A tyrosine on a helix of the target, a phage protein from Bacillales, sits amid a site of helices and loops, next to a histidine and near an acidic tail. The binder is a nanobody, numbered sequentially rather than by an antibody scheme. All structures and effects of substitutions here are computed, not measured.

Target: MTMTNFKQKDFTSKGGKAYKFQFPGMRAASQISDRTKNKHGIPQEEKLGDEMMKHVIVQPKLSWDSFGDNKKEFNEVITAAYHFLEGVDEDEDEGEENGNDQ

Starting nanobody: QVQLVETGGGLVQAGGSLRLSCAASGNLSLILALGWFRQAPGKQRELVAAIDVFGDTEYADSVKGRFTISRDNTKGSVYLQMNSLKPEDTAVYYCAAGYNLGSRSSFRYWGRGTQVTVSS

Folding the sequences together gives this model.
């Protein structure tokens, strides 16, 4: 795989743990995106977690047992991996102010 | 695009209850959080409550213990049960959809709002 130039991203959670995300290719990303959703196009927690751990988070190797009861860490990491897969991080021109005013 | 439609607003006496509903539709593929913000006349729009696909919630301190957010994960609906209402809760309540619970800036789509008026 040394010849691939698919994106990777290093992510550090608020708990200080390090993860590495790997973009799996455009067709794989599309198939993963489809599998994470129900018939109404709504992302589902179990499908989202399973797909991110299997196909997007490449370090460390994760399973459903890897987080114990640390739901905050799980939710943070899975969300970050999903945003990476879907390209949300590449939309960094936010123009956002601070605070809670919008 | 995402469309959000609020229902359930109205006039209620202090101490009373209301239940707000929001239906989300459209392309929900990036929407991992749904929530309620409110804006009283002359005030900034503020978070009231939010919930994500994992079931994590966030509440403004002023509503903790009185308001409960819930969602129907299969239909993209979110609800706000508002108990022990005070005149200070009077505002337009907006449904919002976003990428995560992290901050107000993560909420990218907004409904048209529903008026809640609490009389003393």
């Amino acid at each position: 795989m040394t010849m691939t130039n698919f994106k990777q991203k290093d992510f550090t959670s608020k708990g200080g743990k390090a993860y590495k995300f790997q973009f799996p290719g455009m067709r794989a990303a599309s198939q993963i995106s489809d599998r994470t959703k129900n018939k109404h196009g709504i992302p589902q927690e179990e499908k989202l977690g399973d797909e991110m751990m299997k196909h997007v988070i490449v370090q460390p190797k994760l399973s459903w047992d890897s987080f114990g009861d640390n739901k905050k860490e799980f939710n943070e990491v899975i969300t970050a991996a999903y945003h990476f897969l879907e390209g949300v991080d590449e939309d960094e021109d936010e123009g956002e102010e601070n605070g809670n005013d919008q | 695009q995402v469309q959000l439609v609020e229902t359930g607003g109205g006039l209620v006496q202090a101490g009373g209850s209301l239940r707000l509903s929001c239906a989300a539709s459209g392309n929900l593929s990036l929407i991992l959080a749904l929530g309620w913000f409110r804006q009283a006349p002359g005030k900034q729009r503020e978070l009231v409550a939010a919930i994500d696909v994992f079931g994590d919630t966030e509440y403004a301190d002023s509503v903790k213990g009185r308001f409960t957010i819930s969602r129907d994960n299969t239909k993209g609906s979110v609800y706000l049960q508002m108990n022990s209402l005070k005149p200070e809760d009077t505002a337009v309540y907006y449904c919002a959809a976003g990428y995560n619970l992290g901050s107000r800036s993560s909420f990218r789509y907004w409904g048209r709002g529903t008026q809640v008026t609490v009389s003393s």

Problem: Assess whether L32F, in the nanobody's CDR1 loop, damages binding.

Solution: It does; predicted binding suffers. L32 nestles against target P43, T79 and Y82, whereas the variant cannot be placed reliably. The ring may be too bulky.

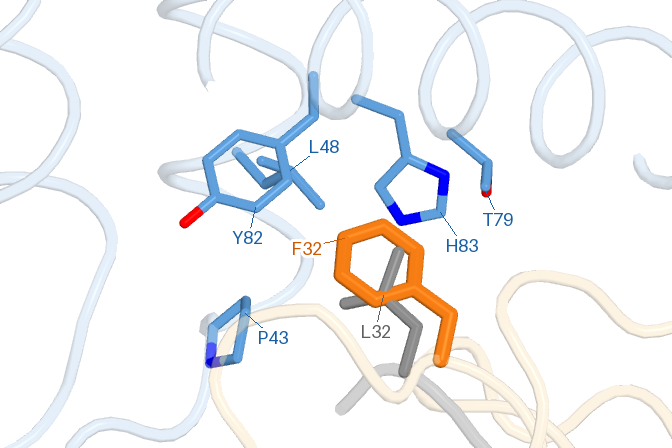
L32F near target P43, T79 and Y82, with the old side chain gray, the new one orange and target residues blue. Here and below, any dashes link polar atoms that lie close in one sampled model; the text follows the consensus of the predictions, so the two can differ.

Problem: Claim: S29P+L30I binds better than the parent sequence, the best design so far. Agree or disagree?

Solution: Disagree; it is predicted to bind worse. In CDR1, S29 touches target K37 and makes a backbone hydrogen bond to target Y82, while L30 meets target E86 and V88. The variant's placement is uncertain. Proline may constrain the loop, but neither substitution is tested alone.

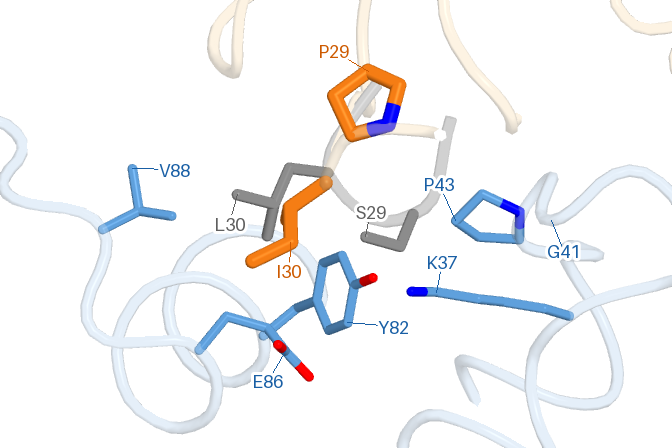
S29P+L30I near target K37, Y82, E86 and V88.

Problem: Is F54L, in CDR2, a help, a hindrance or neither?

Solution: A predicted hindrance. F54 lies against target E45, F74, N75 and I78, its backbone bonding to target K71. Leucine yields no dependable complex, perhaps because it covers less of this patch.

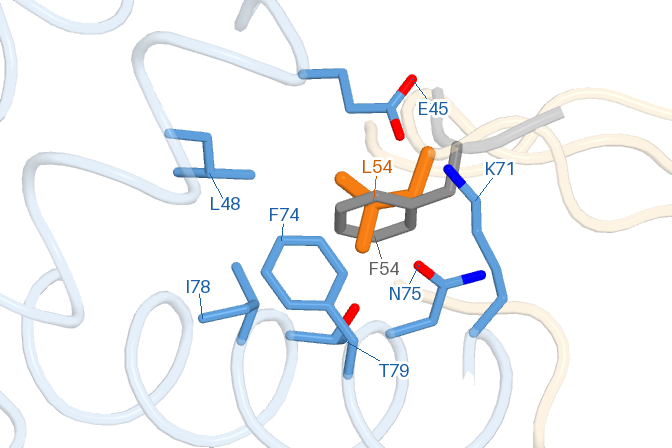
F54L near target E45, F74, N75 and I78.

Problem: You need a binder at least as good as the parent sequence. Does D56P clear that bar?

Solution: No, the prediction falls short, with no settled arrangement. D56, in CDR2, hydrogen-bonds to target N75. Proline cannot make that side-chain bond and may also distort the loop.

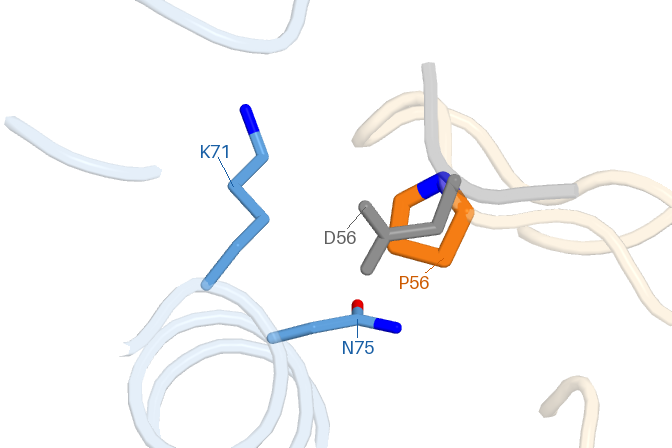
D56P near target K71 and N75.

Problem: S105V, in CDR3: keep or toss?

Solution: Either; predicted binding is about level, so the parent sequence stays. Contact moves from target E96 to D93 and E94, and this acidic tail seems indifferent to the exchange.

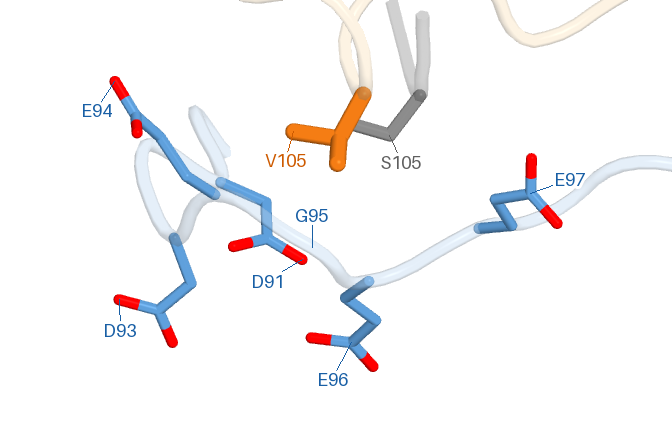
S105V near target D93, E94 and E96.

Problem: Does F54L+N100D make a better or a worse binder?

Solution: A worse one, as modelled, and its position is unresolved. Besides removing the F54 ring, it alters CDR3's N100, which rests on target H83. F54L already hurts alone, so the aspartate's effect is unknown.

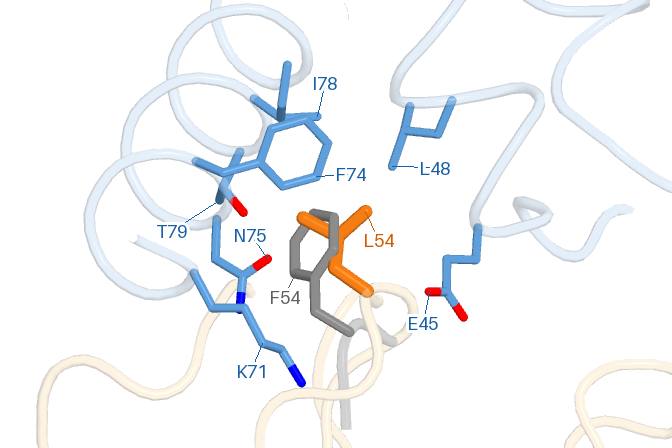
The F54L part of the variant, near target E45, F74, N75 and I78.

Problem: Assess whether L32F+N100F damages binding.

Solution: It does; expected binding drops. Rings replace the leucine beside target Y82 and the asparagine beside target H83, and no trustworthy complex emerges. L32F could account for this by itself.

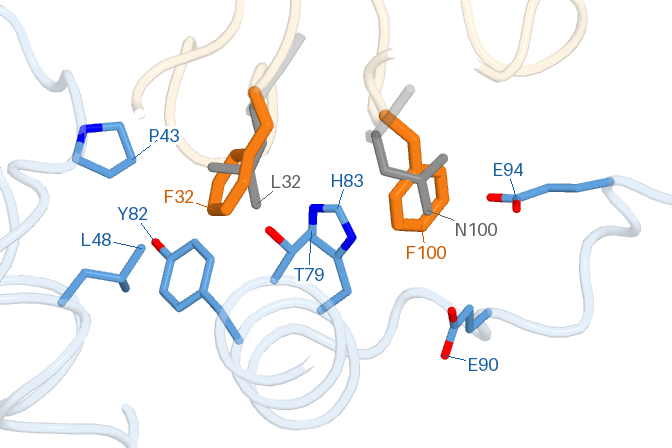
L32F+N100F near target T79, Y82 and H83.

Problem: Claim: I31L, in CDR1, improves on the parent sequence. Agree or disagree?

Solution: Disagree; the predictions are about equal, and it is not adopted. I31 only grazes target P43, and leucine finds no lasting partner. Elsewhere, binder L30 gains contact with target Y82, while binder F54 loses its bond to target K71.

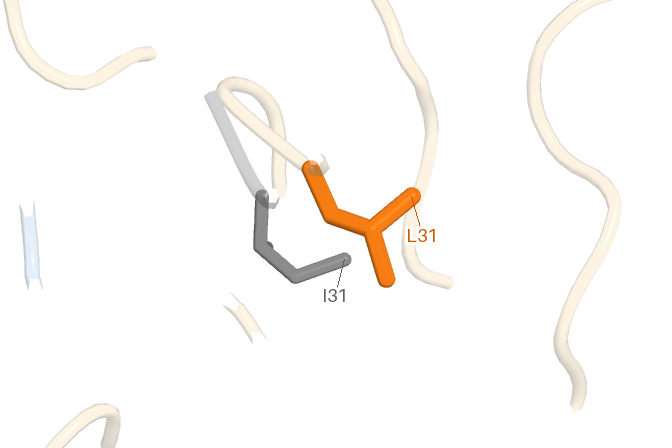
I31L, with no target residue close enough to draw.

Problem: What is your verdict on L32D: help, hindrance or neither?

Solution: A large predicted hindrance, leaving no credible placement. Leucine's site among target P43, T79 and Y82 is largely nonpolar, and burying a charge there is probably costly.

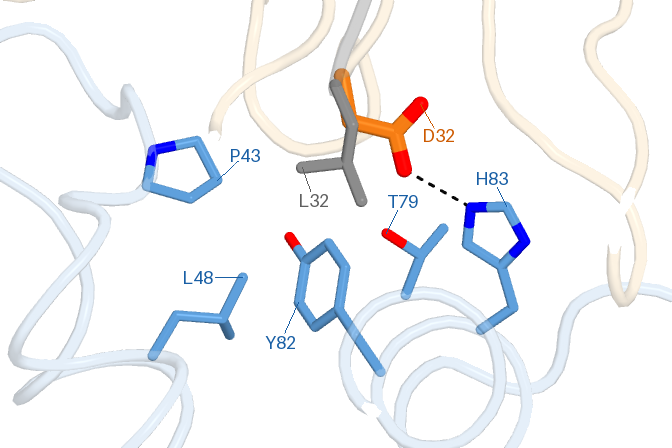
L32D near target P43, T79 and Y82.

Problem: Does L30G+Y99R at least match the parent sequence?

Solution: Yes, and predicted binding far surpasses it, making this the parent sequence. G30 gives up leucine's contacts with target E86 and V88 but bonds through its backbone to target Y82. In CDR3, R99 keeps tyrosine's contact and backbone bond with target H83, and now hydrogen-bonds to the backbone of target V88.

Binder S29 loses its bond to target Y82 and trades simple contact with target K37 for a hydrogen bond, while binder L32 leaves target P43. Glycine may let CDR1 settle closer, and arginine suits the acidic surroundings, but their contributions cannot be separated.

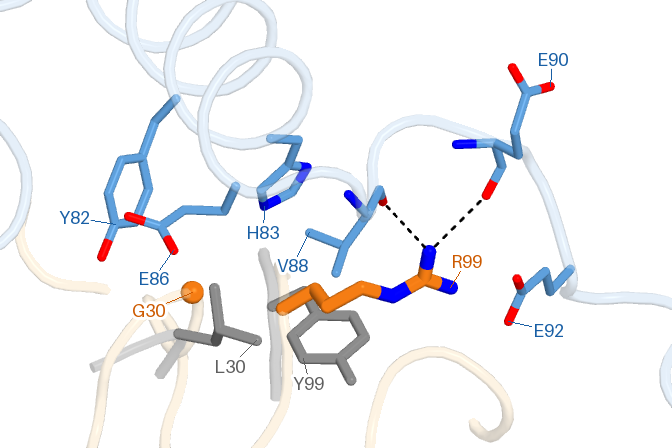
L30G+Y99R near target Y82, H83, E86 and V88.

Problem: I31Y: keep or toss?

Solution: Keep; predicted binding improves, and the parent sequence now includes it. Isoleucine skims target P43 and Y82, and tyrosine only brushes target Y82, V88 and D91, which explains little. The nanobody also shifts, bringing its framework K75 against target H40, so the benefit may be indirect.

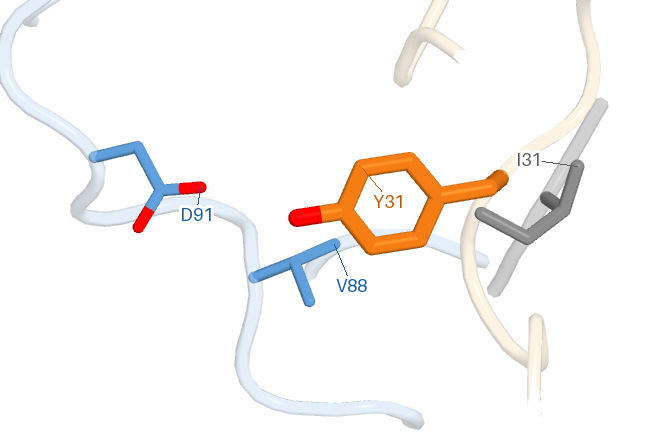
I31Y near target V88 and D91.

Problem: Does N100Y+R104E, both in CDR3, make a better or a worse binder?

Solution: A far worse one, by prediction. Y100 still meets target H83, and position 104 has no persistent partner before or after. The nanobody moves: its G30 gains a backbone bond to target H83, but its L32, K75 and R99 lose packing against target L48, H40 and H83, respectively.

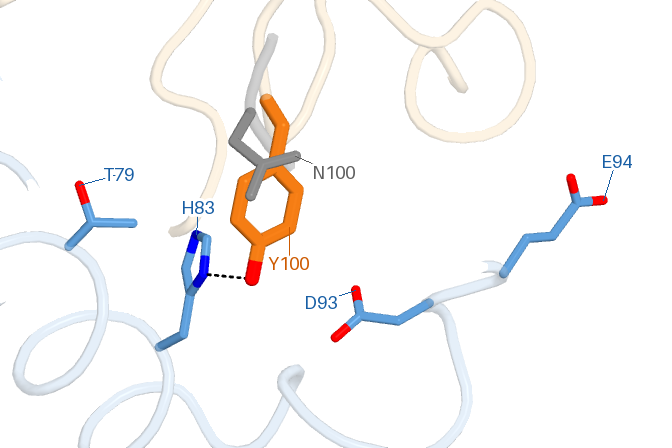
The N100Y part of the variant, near target T79 and H83.

Problem: Assess whether N100Y+S103R damages binding.

Solution: It does; computed binding suffers, although Y100 adds contact with target T79 and a hydrogen bond to target H83. Position 103, in CDR3, stays unengaged. Binder G30 again bonds to target H83, and binder R99 stops packing against it. New contacts need not mean a better interface.

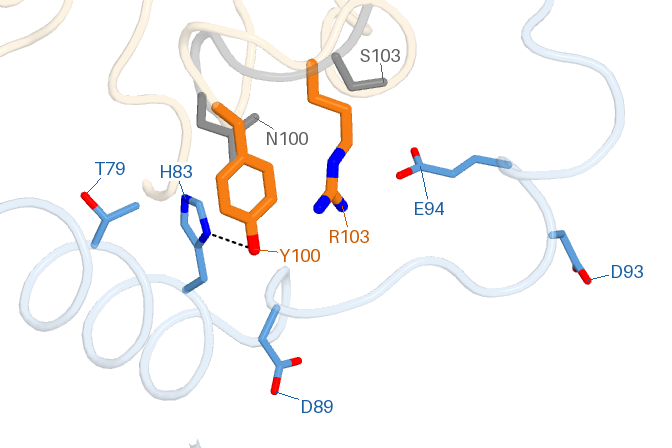
N100Y+S103R near target T79, H83 and D93.

Problem: Claim: N100Y alone beats the parent sequence. Agree or disagree?

Solution: Disagree; it is predicted to bind far worse. Tyrosine retains the contact with target H83, but the nanobody shifts, its G30 bonding to that histidine and its K75 leaving target H40. The ring probably disturbs the fit around the histidine, which could explain both paired N100Y variants too.

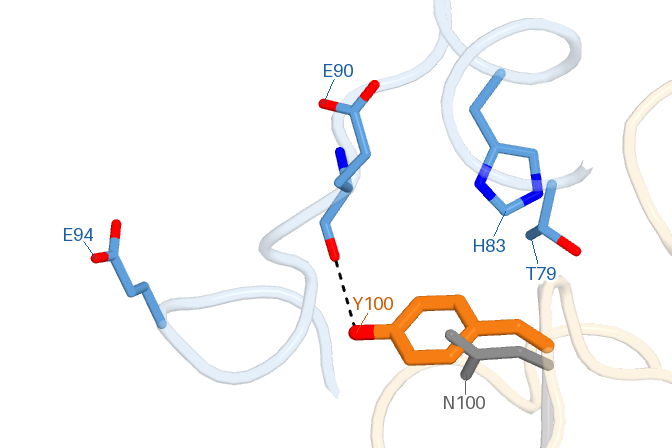
N100Y near target T79 and H83.

Problem: Is D56E a help, a hindrance or neither?

Solution: Neither, really, in the prediction, so D56 stays. The longer glutamate drops the hydrogen bond to target N75 and only skims it and target K71. That bond thus seems dispensable, suggesting that proline's problem here is backbone shape.

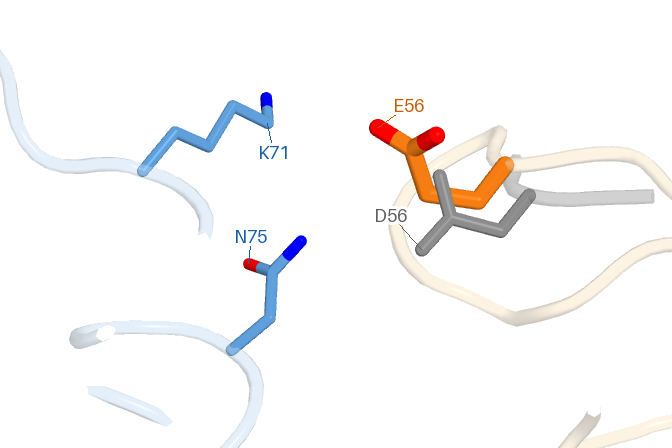
D56E near target K71 and N75.

Problem: Does S29G+S106F hold level with the parent sequence?

Solution: No, predicted binding falls short. G29 loses serine's hydrogen bond to target K37 and only brushes target Y82 and E86. In CDR3, F106 exchanges faint contact with target D93 for packing against target E96. The nanobody shifts: its Y31 bonds to target D91, but its G30 lets go of target Y82, and its L32 of target L48 and T79. A loosened CDR1 is a plausible cause, though either substitution could be responsible.

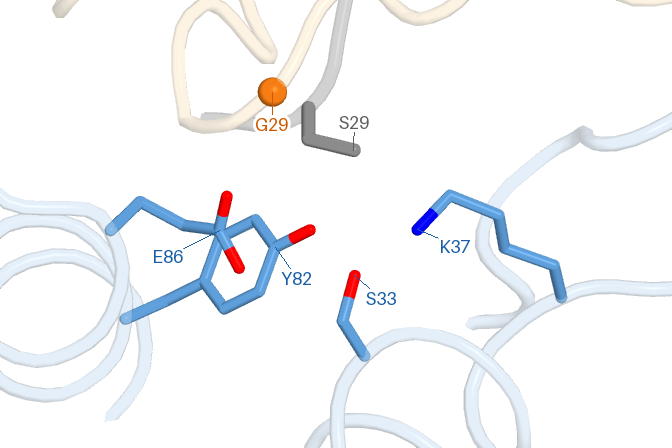
The S29G part of the variant, near target K37, Y82 and E86.

Problem: L32A+R108Y: keep or toss?

Solution: Toss; modelled binding worsens greatly, and the complex becomes uncertain. L32 fits among target L48, T79 and Y82, whereas R108, in CDR3, scarcely reaches target E92. A gap left by alanine is the likelier cause, but it is not isolated.

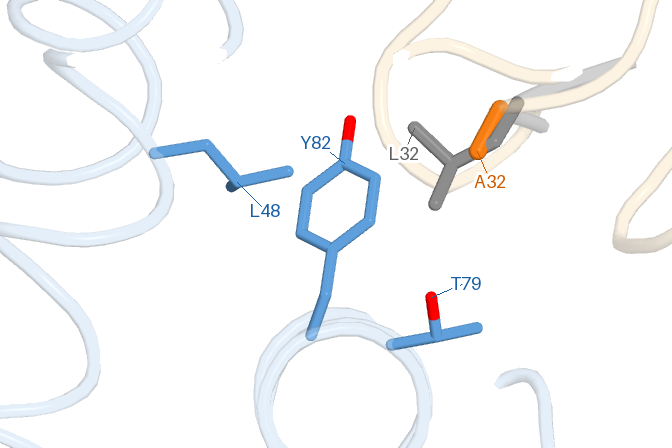
The L32A part of the variant, near target L48, T79 and Y82.

Problem: Does N100Q+S106K make a better or a worse binder?

Solution: Neither; predicted binding stays comparable, and the parent sequence stands. Glutamine preserves the contact with target H83, and lysine, like serine, only grazes target D93. Binder R99 loses its bond to the backbone of target V88 without evident net cost.

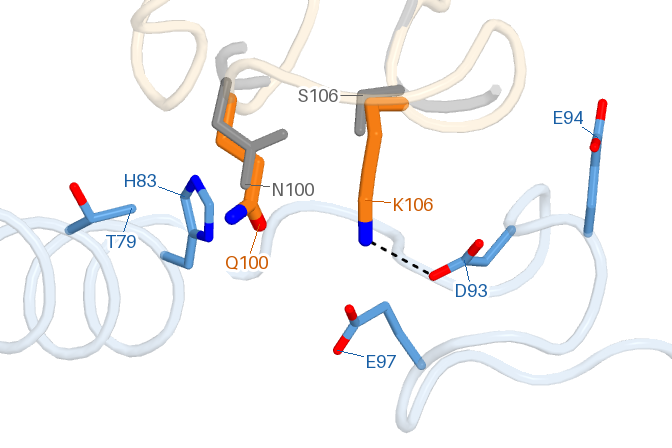
N100Q+S106K near target H83 and D93.

The best design overall carries L30G+I31Y+Y99R and is predicted to bind far better than the start, with a confidently modelled interface.

Final nanobody: QVQLVETGGGLVQAGGSLRLSCAASGNLSGYLALGWFRQAPGKQRELVAAIDVFGDTEYADSVKGRFTISRDNTKGSVYLQMNSLKPEDTAVYYCAAGRNLGSRSSFRYWGRGTQVTVSS

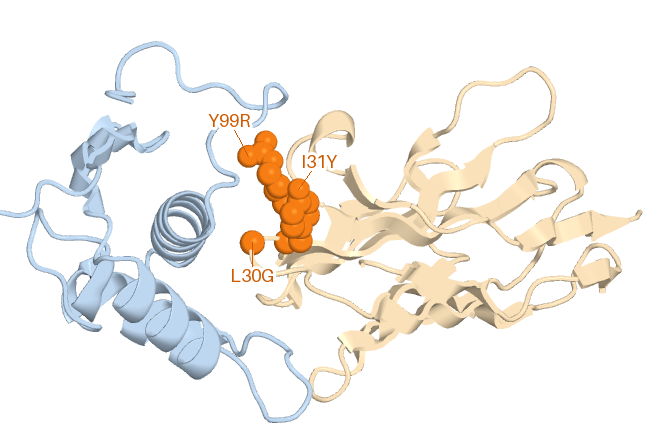
The whole final complex, target pale blue and nanobody pale orange, with side chains that differ from the start as orange spheres.

For this target, the predictions favor two hydrophobic anchors: leucine at binder position 32, against target L48, T79 and Y82, and phenylalanine at 54, against target E45, N75 and I78. In CDR1 they favor serine at 29, bonded to target K37, and tyrosine at 31. They also favor glycine at 30, bonded to target Y82, together with arginine at 99, which in the final complex engages target H83 and V88 and forms a salt bridge with target D93.

Beside target H83, binder position 100 appears to suit an amide side chain, while 56 accepts either acid. Framework N73, T74 and K75 add contacts with target Q44, N38 and H40, although those positions are untested. The predictions argue against phenylalanine, aspartate and probably alanine at 32, leucine at 54, proline at 56 and tyrosine at 100.